The target is a gamma-glutamylcyclotransferase family protein from Photobacterium.

Target sequence: MELVFVYGTLRRGESNHALLQHAKCLGEAVVSSGYVLHDLGPYPGVIVDKHSQAPLHGEVYQVDSETFAALDRLEEYPTGYDRELVVTPYGAAWLYVYLHSVTHAPVISNGDWCRR

Starting antibody Fv, with VH and VL each numbered sequentially: VH: EVQLQESGPSLVKPSQTLSLTCSVTGDSITGGYWSWIRKFPGNKLEYMGYIYYDGRADYHPSLKSRISITRDTSKNQYYLQLNSVTTEDTATYYCARGRGSYWGQGTSVTVSS VL: DIVLTQSPATLSVTPGDSVSLSCRASQSIDLFLHWYQQKSHESPRLLIKYVRELFSGIPSRFSGSGSGTDFTLSINSVETEDFGMYFCQQVYDDPYTFGGGTKLEIK

In silico complex, binder last:
């Protein structure tokens, strides 16, 4: 079992949430620094930026190996997104970080895909 | 697949500037961040610094006074400049994606008079 | 800087043996440790992220364990292509640092 922090289309009410419908939601969390959320259009991407103090809002799920593999396929790990470990109130959780260009993708300055 | 390749001189004289190029294929350097790492004789690795998706760079504190990492996005290349080199800068220099998920082949640089 | 101390410096084994390589941090780095392999005349390659997560394409005979200050890379049934250098790297705090390496060589 692993913890995954989801910030985009996997969140409750979003287009890919069905991949998590059998996973236990541990609750909401905010990653307080180190990342910048970008609007890629149909989905978001998070970029590593160690100087960022912007919040990143998300939800933490406990996933089994089958679900984790499905998330990796959705995110095209390790080529589309990479995985990083972040600390949450529920424990260390995996965060998918976008690897392609964000030159033309606006920042979501409040760090919340669902309130963009 | 992302590939990185270093190029530059193999011999540099003391007090001169070492200039290296990393050519990247398979993805854009305007995503993620991109690093320079060197390996000294005796197998000591040093993470020298990196350049972010937006062109800002961060450097190892011991190198900050003499290092510069820059890029040319139209060529999908990023660069290392290391000023005022000494024989202690003799090493194999690598470019790498992020913290080291993909590495270039490395280029051996000797600093000698 | 966070210092990583790898031991042993050299480990001589026969193919088929199982081995463990140690990495110790000068302060707690939680789970923020990566492992790399570098074969002779090759560049390093990432083996394991965050103590135990195998990178894409890495054989399951590689595994990792530990937390805090003490970490282990294990190779179950060493194969001939596994000989080379192994480095740990902390990704907890800037500047990121590497251990001094362990050389895995044929007995």
């Amino acid at each position: 079992m692993e913890l995954v922090f989801v910030y985009g289309t996997l969140r409750r009410g979003e287009s890919n949430h069905a991949l998590l419908q059998h996973a236990k939601c541990l609750g909401e969390a905010v990653v307080s620094s180190g990342y910048v959320l970008h609007d890629l259009g149909p989905y978001p991407g998070v970029i590593v930026d160690k100087h960022s103090q912007a919040p990143l809002h998300g939800e933490v799920y406990q996933v089994d190996s089958e679900t984790f593999a499905a998330l990796d396929r959705l995110e095209e790990y390790p080529t589309g997104y990479d995985r990083e470990l972040v600390v949450t109130p529920y424990g260390a959780a995996w965060l998918y970080v976008y690897l392609h260009s964000v030159t033309h993708a606006p920042v979501i300055s409040n760090g919340d895909w669902c309130r963009r | 697949e992302v590939q990185l390749q270093e190029s530059g001189p193999s011999l540099v004289k003391p007090s001169q500037t070492l200039s290296l190029t990393c050519s990247v294929t398979g993805d854009s350097i305007t995503g993620g961040y991109w690093s320079w790492i060197r390996k000294f004789p005796g197998n000591k690795l040093e993470y020298m610094g990196y350049i972010y998706y937006d062109g800002r760079a961060d450097y190892h504190p011991s190198l900050k006074s003499r290092i510069s990492i820059t890029r040319d996005t139209s060529k999908n290349q990023y660069y290392l400049q290391l000023n005022s080199v000494t024989t202690e800068d003799t090493a194999t220099y690598y470019c790498a994606r992020g913290r080291g998920s993909y590495w270039g082949q490395g280029t051996s640089v000797t600093v000698s008079s | 800087d966070i210092v990583l101390t790898q031991s042993p410096a050299t480990l001589s084994v026969t193919p088929g043996d199982s081995v463990s390589l140690s990495c110790r941090a000068s302060q707690s780095i939680d789970l923020f440790l990566h492992w790399y392999q570098q074969k002779s005349h090759e560049s390093p390659r990432l083996l394991i992220k965050y103590v135990r997560e195998l990178f894409s394409g890495i054989p399951s005979r590689f595994s990792g364990s530990g937390s805090g200050t003490d970490f282990t890379l294990s190779i179950n049934s060493v194969e001939t292509e596994d000989f080379g250098m192994y480095f740990c790297q902390q990704v907890y705090d800037d500047p990121y640092t590497f251990g001094g390496g362990t050389k895995l060589e044929i007995k």

Every structure and outcome here is a computed prediction, and nothing has been measured in the lab.

## VH G31S

If we make VH G31S in the starting design, our first template, do we lose affinity?

Prediction: Yes, modelled affinity falls sharply. VH G31, in CDR-H1, only grazes the target loop at L99, H100 and S101. With serine there, the antibody has no reliable predicted placement on the target, so we have no new contacts to read. Glycine may be needed because it leaves room for that loop, or because it allows a backbone shape that serine resists. We keep the template.

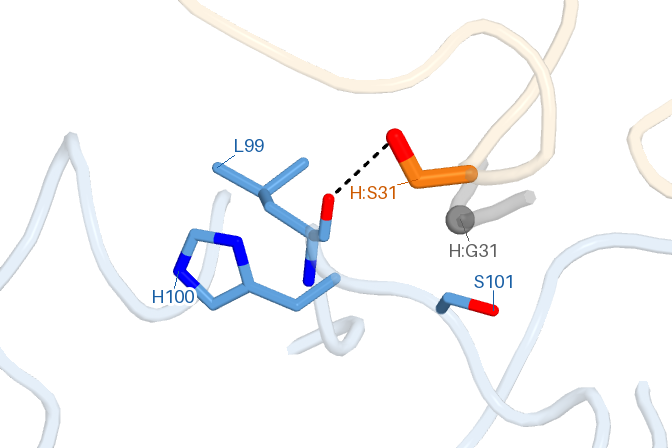
VH G31S beside target L99, H100 and S101, with the old residue in gray, the new one in orange and the target's residues in blue. In every panel, a dashed line is a polar contact in that particular model; the text follows the consensus of the predictions, so the two can differ.

## VH Y33F

Is the VH Y33F variant worth pursuing for binding?

Prediction: Yes, it is expected to bind better. This CDR-H1 ring rests against target V48 both before and after losing its hydroxyl. Valine's side chain offers no hydrogen bond, so a purely nonpolar ring may suit it better. The contacts themselves do not explain the gain, since the only change is that VL Y96 stops leaning on target K50. This variant becomes the template.

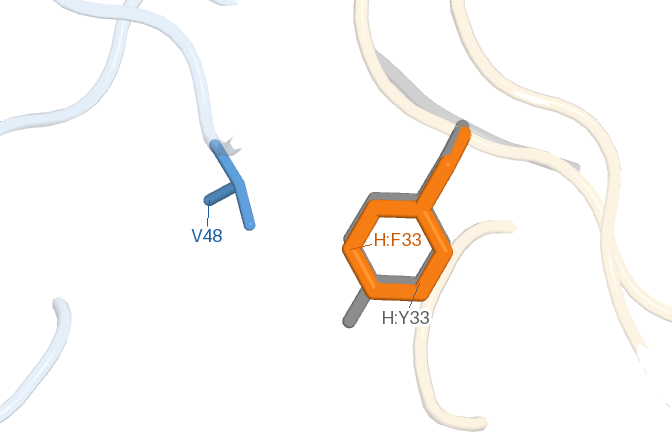
VH Y33F, shown with target V48.

## VH R56Y

How is binding affected by VH R56Y?

Prediction: Negatively, with weaker computed binding. VH R56, in CDR-H2, forms a salt bridge with D49 in a target loop. Tyrosine gives that up and lies against target H51 instead. The ring contact apparently cannot replace a positive charge beside D49, perhaps especially because the acidic VH D54 also sits close to that aspartate. The template keeps its arginine.

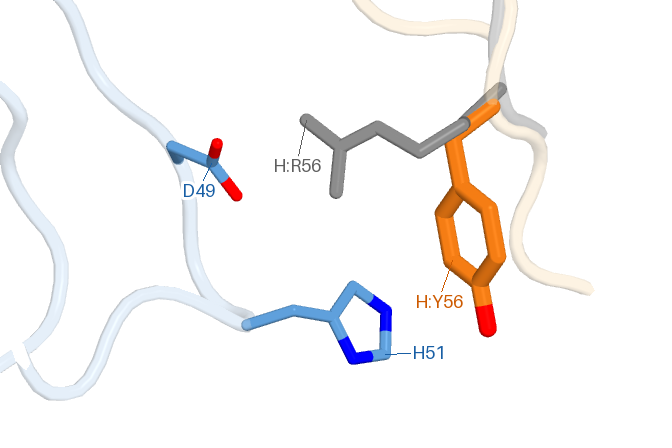
VH R56Y, shown with target D49 and H51.

## VL F55Y and S56I

After the VL F55Y and S56I substitutions, does binding to the target go down?

Prediction: No, modelled binding goes up instead. In the template, both CDR-L2 residues sit against target P78. Afterwards VL Y55 only brushes target Y77 and P78, while VL I56 settles against both. A branched hydrocarbon plausibly covers those rings better than a small, polar serine does, but the substitutions arrive together and neither can take the credit alone. Both go into the template.

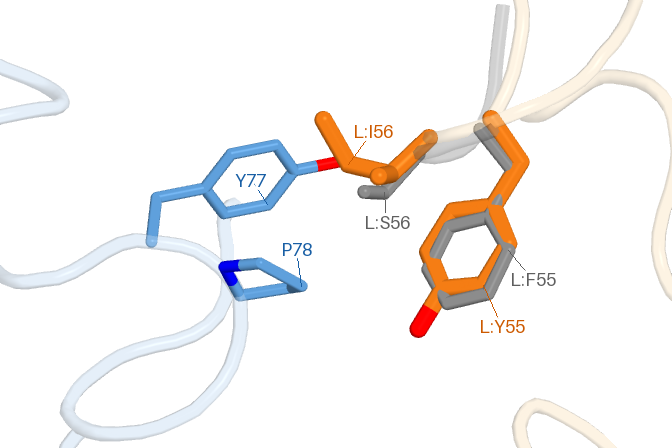
VL F55Y and S56I, shown with target Y77 and P78.

## VH T30V

If we make VH T30V, do we lose affinity?

Prediction: Yes, predicted affinity drops a long way. VH T30, in CDR-H1, hydrogen-bonds to target S101 and T103. Valine has nearly the same shape, with a methyl in place of the hydroxyl, and it still touches S101 but loses the hydrogen bonds. A new contact between VL F32 and target V87 does not compensate. Because size hardly changes, the hydroxyl is probably what this polar loop needs. Threonine stays.

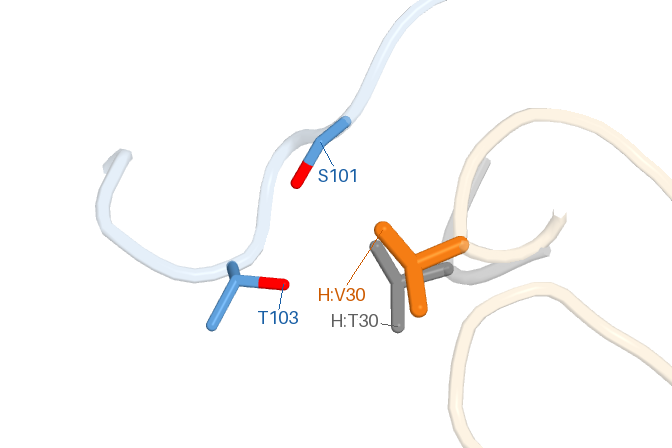
VH T30V, shown with target S101 and T103.

## VH Y53S

Is the VH Y53S variant worth pursuing for binding?

Prediction: No, it is expected to bind worse. VH Y53, in CDR-H2, lies across target I47 and V102 and hydrogen-bonds to target D49. Serine also has a hydroxyl, but it scarcely reaches the hydrophobic residues and makes no bond to D49. The ring seems to serve both as a nonpolar surface and as a spacer that carries the hydroxyl to its partner. The template is unchanged.

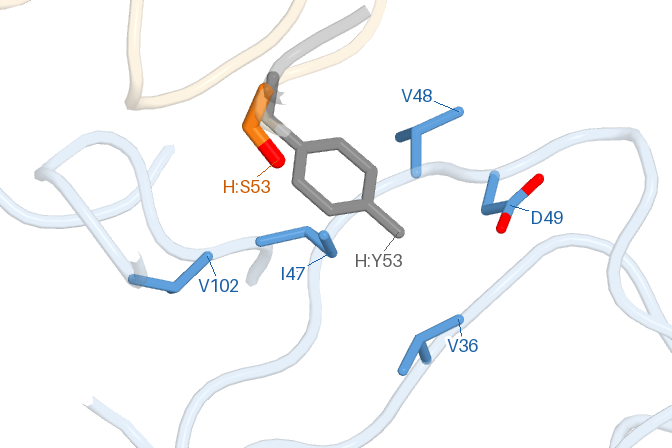
VH Y53S, shown with target V36, I47, V48, D49 and V102.

## VH Y50D

How is binding affected by VH Y50D?

Prediction: Positively, with stronger computed binding. The CDR-H2 tyrosine simply rests against target K50, whereas aspartate forms a salt bridge with it. The neighbours adjust too: VH D58 gains its own salt bridge to K50, and VH Y52 comes against target V48.

In exchange, VH Y52 loses its hydrogen bond to the backbone of target K50 and its contact with target H51, and VL Y96 loses its hydrogen bond to K50. Surrounding the lysine with negative charge appears to outweigh those losses. We carry this variant forward as the template.

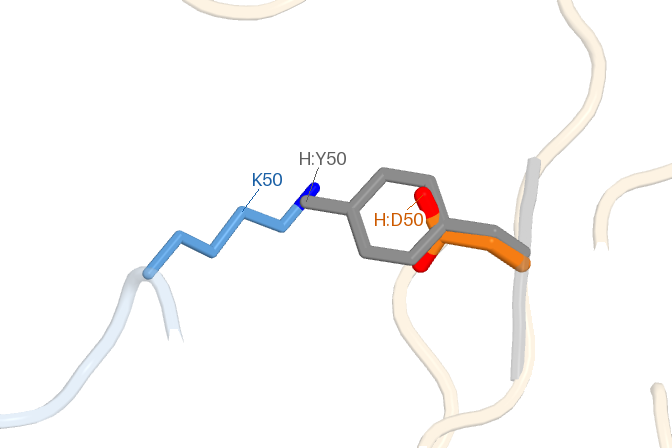
VH Y50D, shown with target K50.

## VL Y50D

After the same substitution on the other chain, VL Y50D, does binding go down?

Prediction: Yes, modelled binding goes down. VL Y50, in CDR-L2, covers E84, L85 and W94 on the target's strands. Aspartate keeps touching L85 and hydrogen-bonds to its backbone, but loses E84 and W94. Elsewhere, VH Y52 parts from target V48. A broad ring probably suits the leucine and tryptophan better, and an added negative charge may be unwelcome near E84. The template keeps VL Y50.

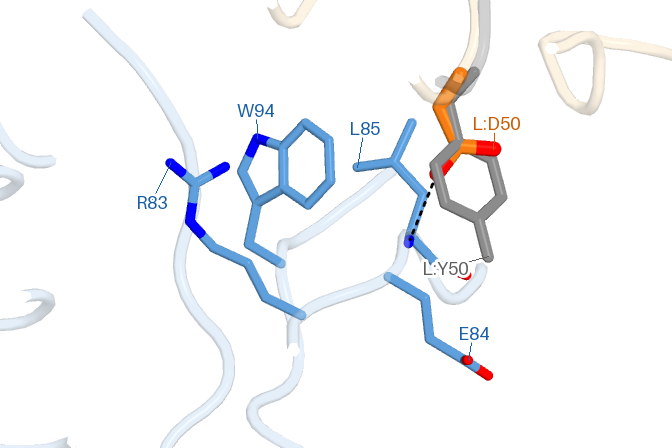
VL Y50D, shown with target R83, E84, L85 and W94.

## VH D58L and VL Y50Q

If we make VH D58L and VL Y50Q together, do we lose affinity?

Prediction: Yes, computed affinity falls steeply. Leucine at VH 58, in CDR-H2, stays against target K50 and H51, but lacks the aspartate's salt bridge to K50 and hydrogen bond to H51. Glutamine at VL 50 still meets target L85 and W94, but no longer E84. VL Y96 regains contact with target K50 without rescuing the variant. The lost polar bonds, the lost ring or both could be responsible, and we cannot divide the cost between them. Neither substitution is kept.

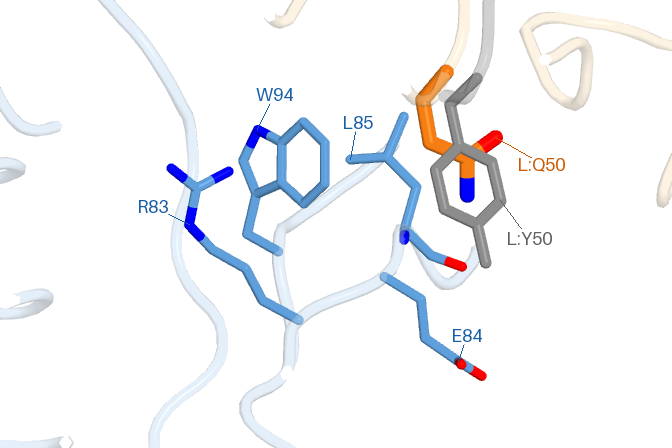
VL Y50Q, shown with target R83, E84, L85 and W94.

## VH R56S

Is the VH R56S variant worth pursuing for binding?

Prediction: No, it is predicted to bind worse. The salt bridge to target D49 disappears, and serine finds no lasting contact of its own. A bulky tyrosine and a small serine have now both fallen short here, which points to the missing positive charge as the likely common cause. Arginine remains in the template.

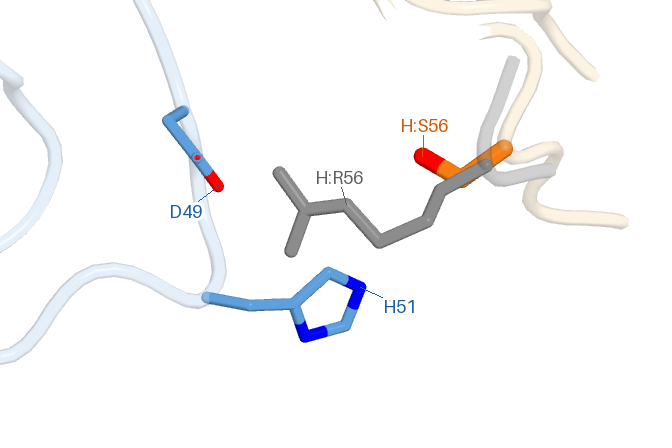
VH R56S, shown with target D49 and H51.

## VL Y55R

How is binding affected by VL Y55R?

Prediction: It isn't, really, as modelled binding is about the same. VL Y55 only skims target Y77 and P78, and arginine makes no consistent contact with the target. There seems to be little to lose at this position. That fits the idea that VL I56 does more of the work on this patch, though it does not prove it. We stay with the template.

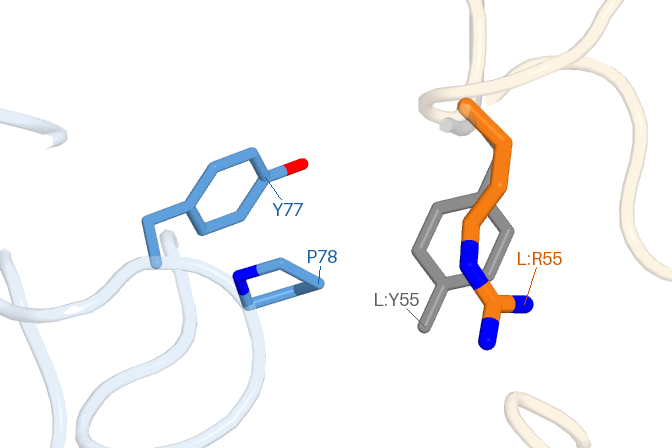
VL Y55R, shown with target Y77 and P78.

## VL R52P

After the VL R52P substitution, does binding to the target go down?

Prediction: No, computed binding stays roughly level. In the template, this CDR-L2 arginine forms a salt bridge with target E2, while proline has no stable partner. Meanwhile target E84 gains a salt bridge from VL K49 and a hydrogen bond from VL Y50. These may offset the loss, or the bridge to E2 may be worth little, as is common for charge pairs exposed to water. The substitution is not carried forward.

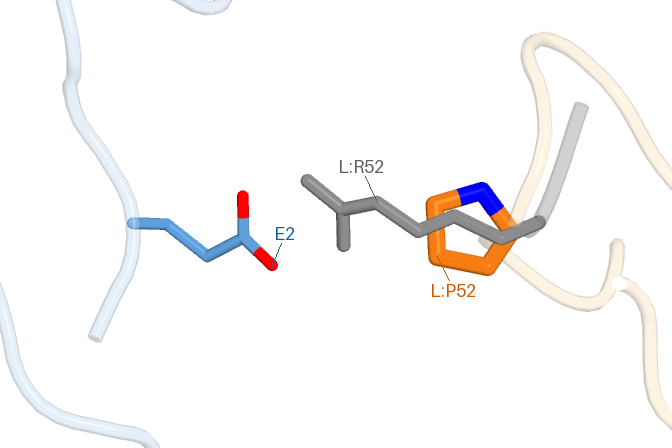
VL R52P, shown with target E2.

## VH S28N

If we make VH S28N, do we lose affinity?

Prediction: No, predicted affinity is essentially kept. VH S28, in CDR-H1, lies just within reach of target S101, and the longer asparagine makes fuller contact with it. No hydrogen bond comes with the closer approach, which may be why nothing is gained. The template keeps serine.

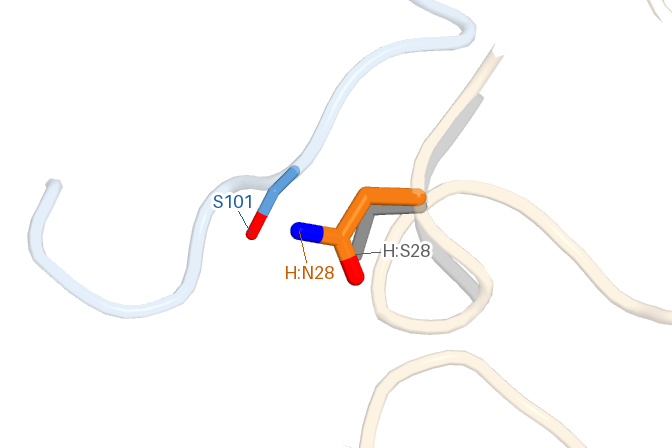
VH S28N, shown with target S101.

## VH R97Q

Is the VH R97Q variant worth pursuing?

Prediction: Not for binding, which is expected to be about unchanged. VH R97, in CDR-H3, lies along target L99, and the shorter glutamine hardly reaches it. Unlike VH R56, this arginine has no salt bridge to the target, which may explain why its charge is easier to spare. The template stands.

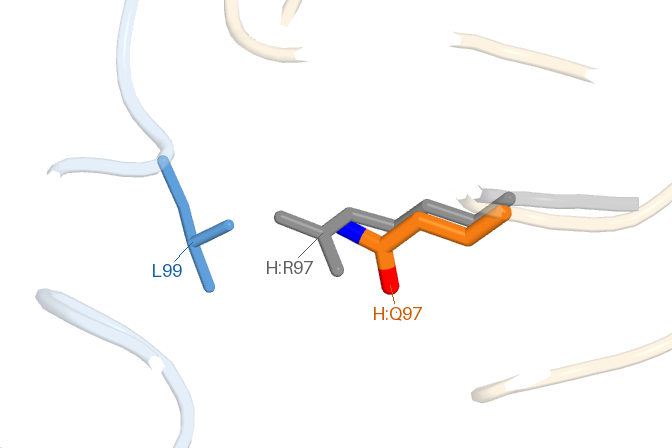
VH R97Q, shown with target L99.

## VH D27T

How is binding affected by VH D27T?

Prediction: Hardly at all, with computed binding much as before. VH D27, in CDR-H1, touches target H100 and hydrogen-bonds to it, while threonine makes only glancing contact with target L99 and H100. The salt bridge between VH D58 and target K50 also disappears. The contacts do not explain why these losses cost so little. We keep the aspartate.

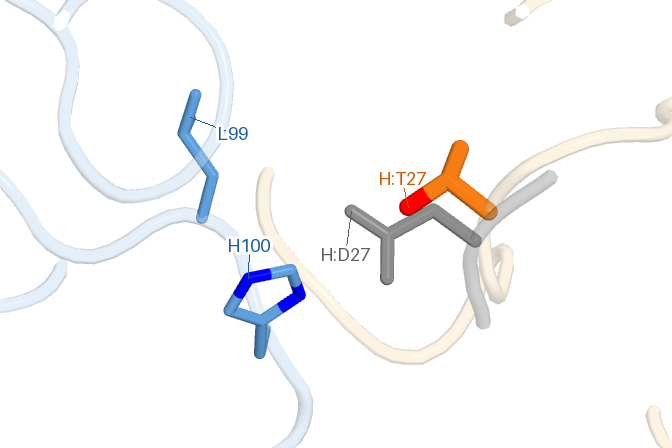
VH D27T, shown with target L99 and H100.

## The resulting design

The best design overall carries VH Y33F, VH Y50D, VL F55Y and VL S56I. It is predicted to bind far better than the starting antibody, and its interface is modelled with confidence.

Its sequence: VH: EVQLQESGPSLVKPSQTLSLTCSVTGDSITGGFWSWIRKFPGNKLEYMGDIYYDGRADYHPSLKSRISITRDTSKNQYYLQLNSVTTEDTATYYCARGRGSYWGQGTSVTVSS VL: DIVLTQSPATLSVTPGDSVSLSCRASQSIDLFLHWYQQKSHESPRLLIKYVRELYIGIPSRFSGSGSGTDFTLSINSVETEDFGMYFCQQVYDDPYTFGGGTKLEIK

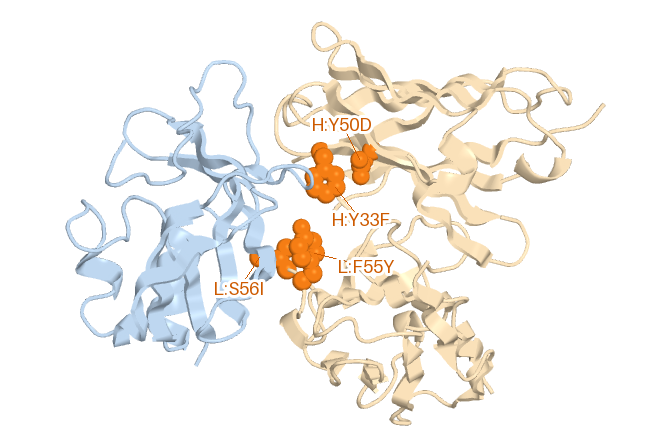
The whole final complex, with the target in pale blue, the binder in pale orange and the side chains that differ from the start as orange spheres.

## What does this target want from a binder?

At the target loop from D49 to H51, the predictions favor complementary charges: arginine at VH 56 for D49, and aspartate at VH 50 for K50. VH D58 also engages K50 and H51 and looks worth keeping, though it is only replaced alongside another substitution. At the target loop from L99 to T103, they strongly favor the hydroxyl of VH T30 and glycine at VH 31.

On the target's nonpolar patches, the predictions favor substantial side chains: phenylalanine at VH 33 against V48, tyrosine at VH 53 across I47 and V102, and tyrosine at VL 50 over L85 and W94. Near target P78 they favor VL Y55 and I56 as a pair, with the isoleucine making the closer contact.

VH 27, 28 and 97 and VL 52 and 55 each tolerate the substitution tried, without predicted gain. The changes to avoid, by these predictions, are adding a side chain at VH 31, removing the hydroxyl at VH 30, giving up the positive charge at VH 56, and trading the rings at VH 53 or VL 50 for small polar residues.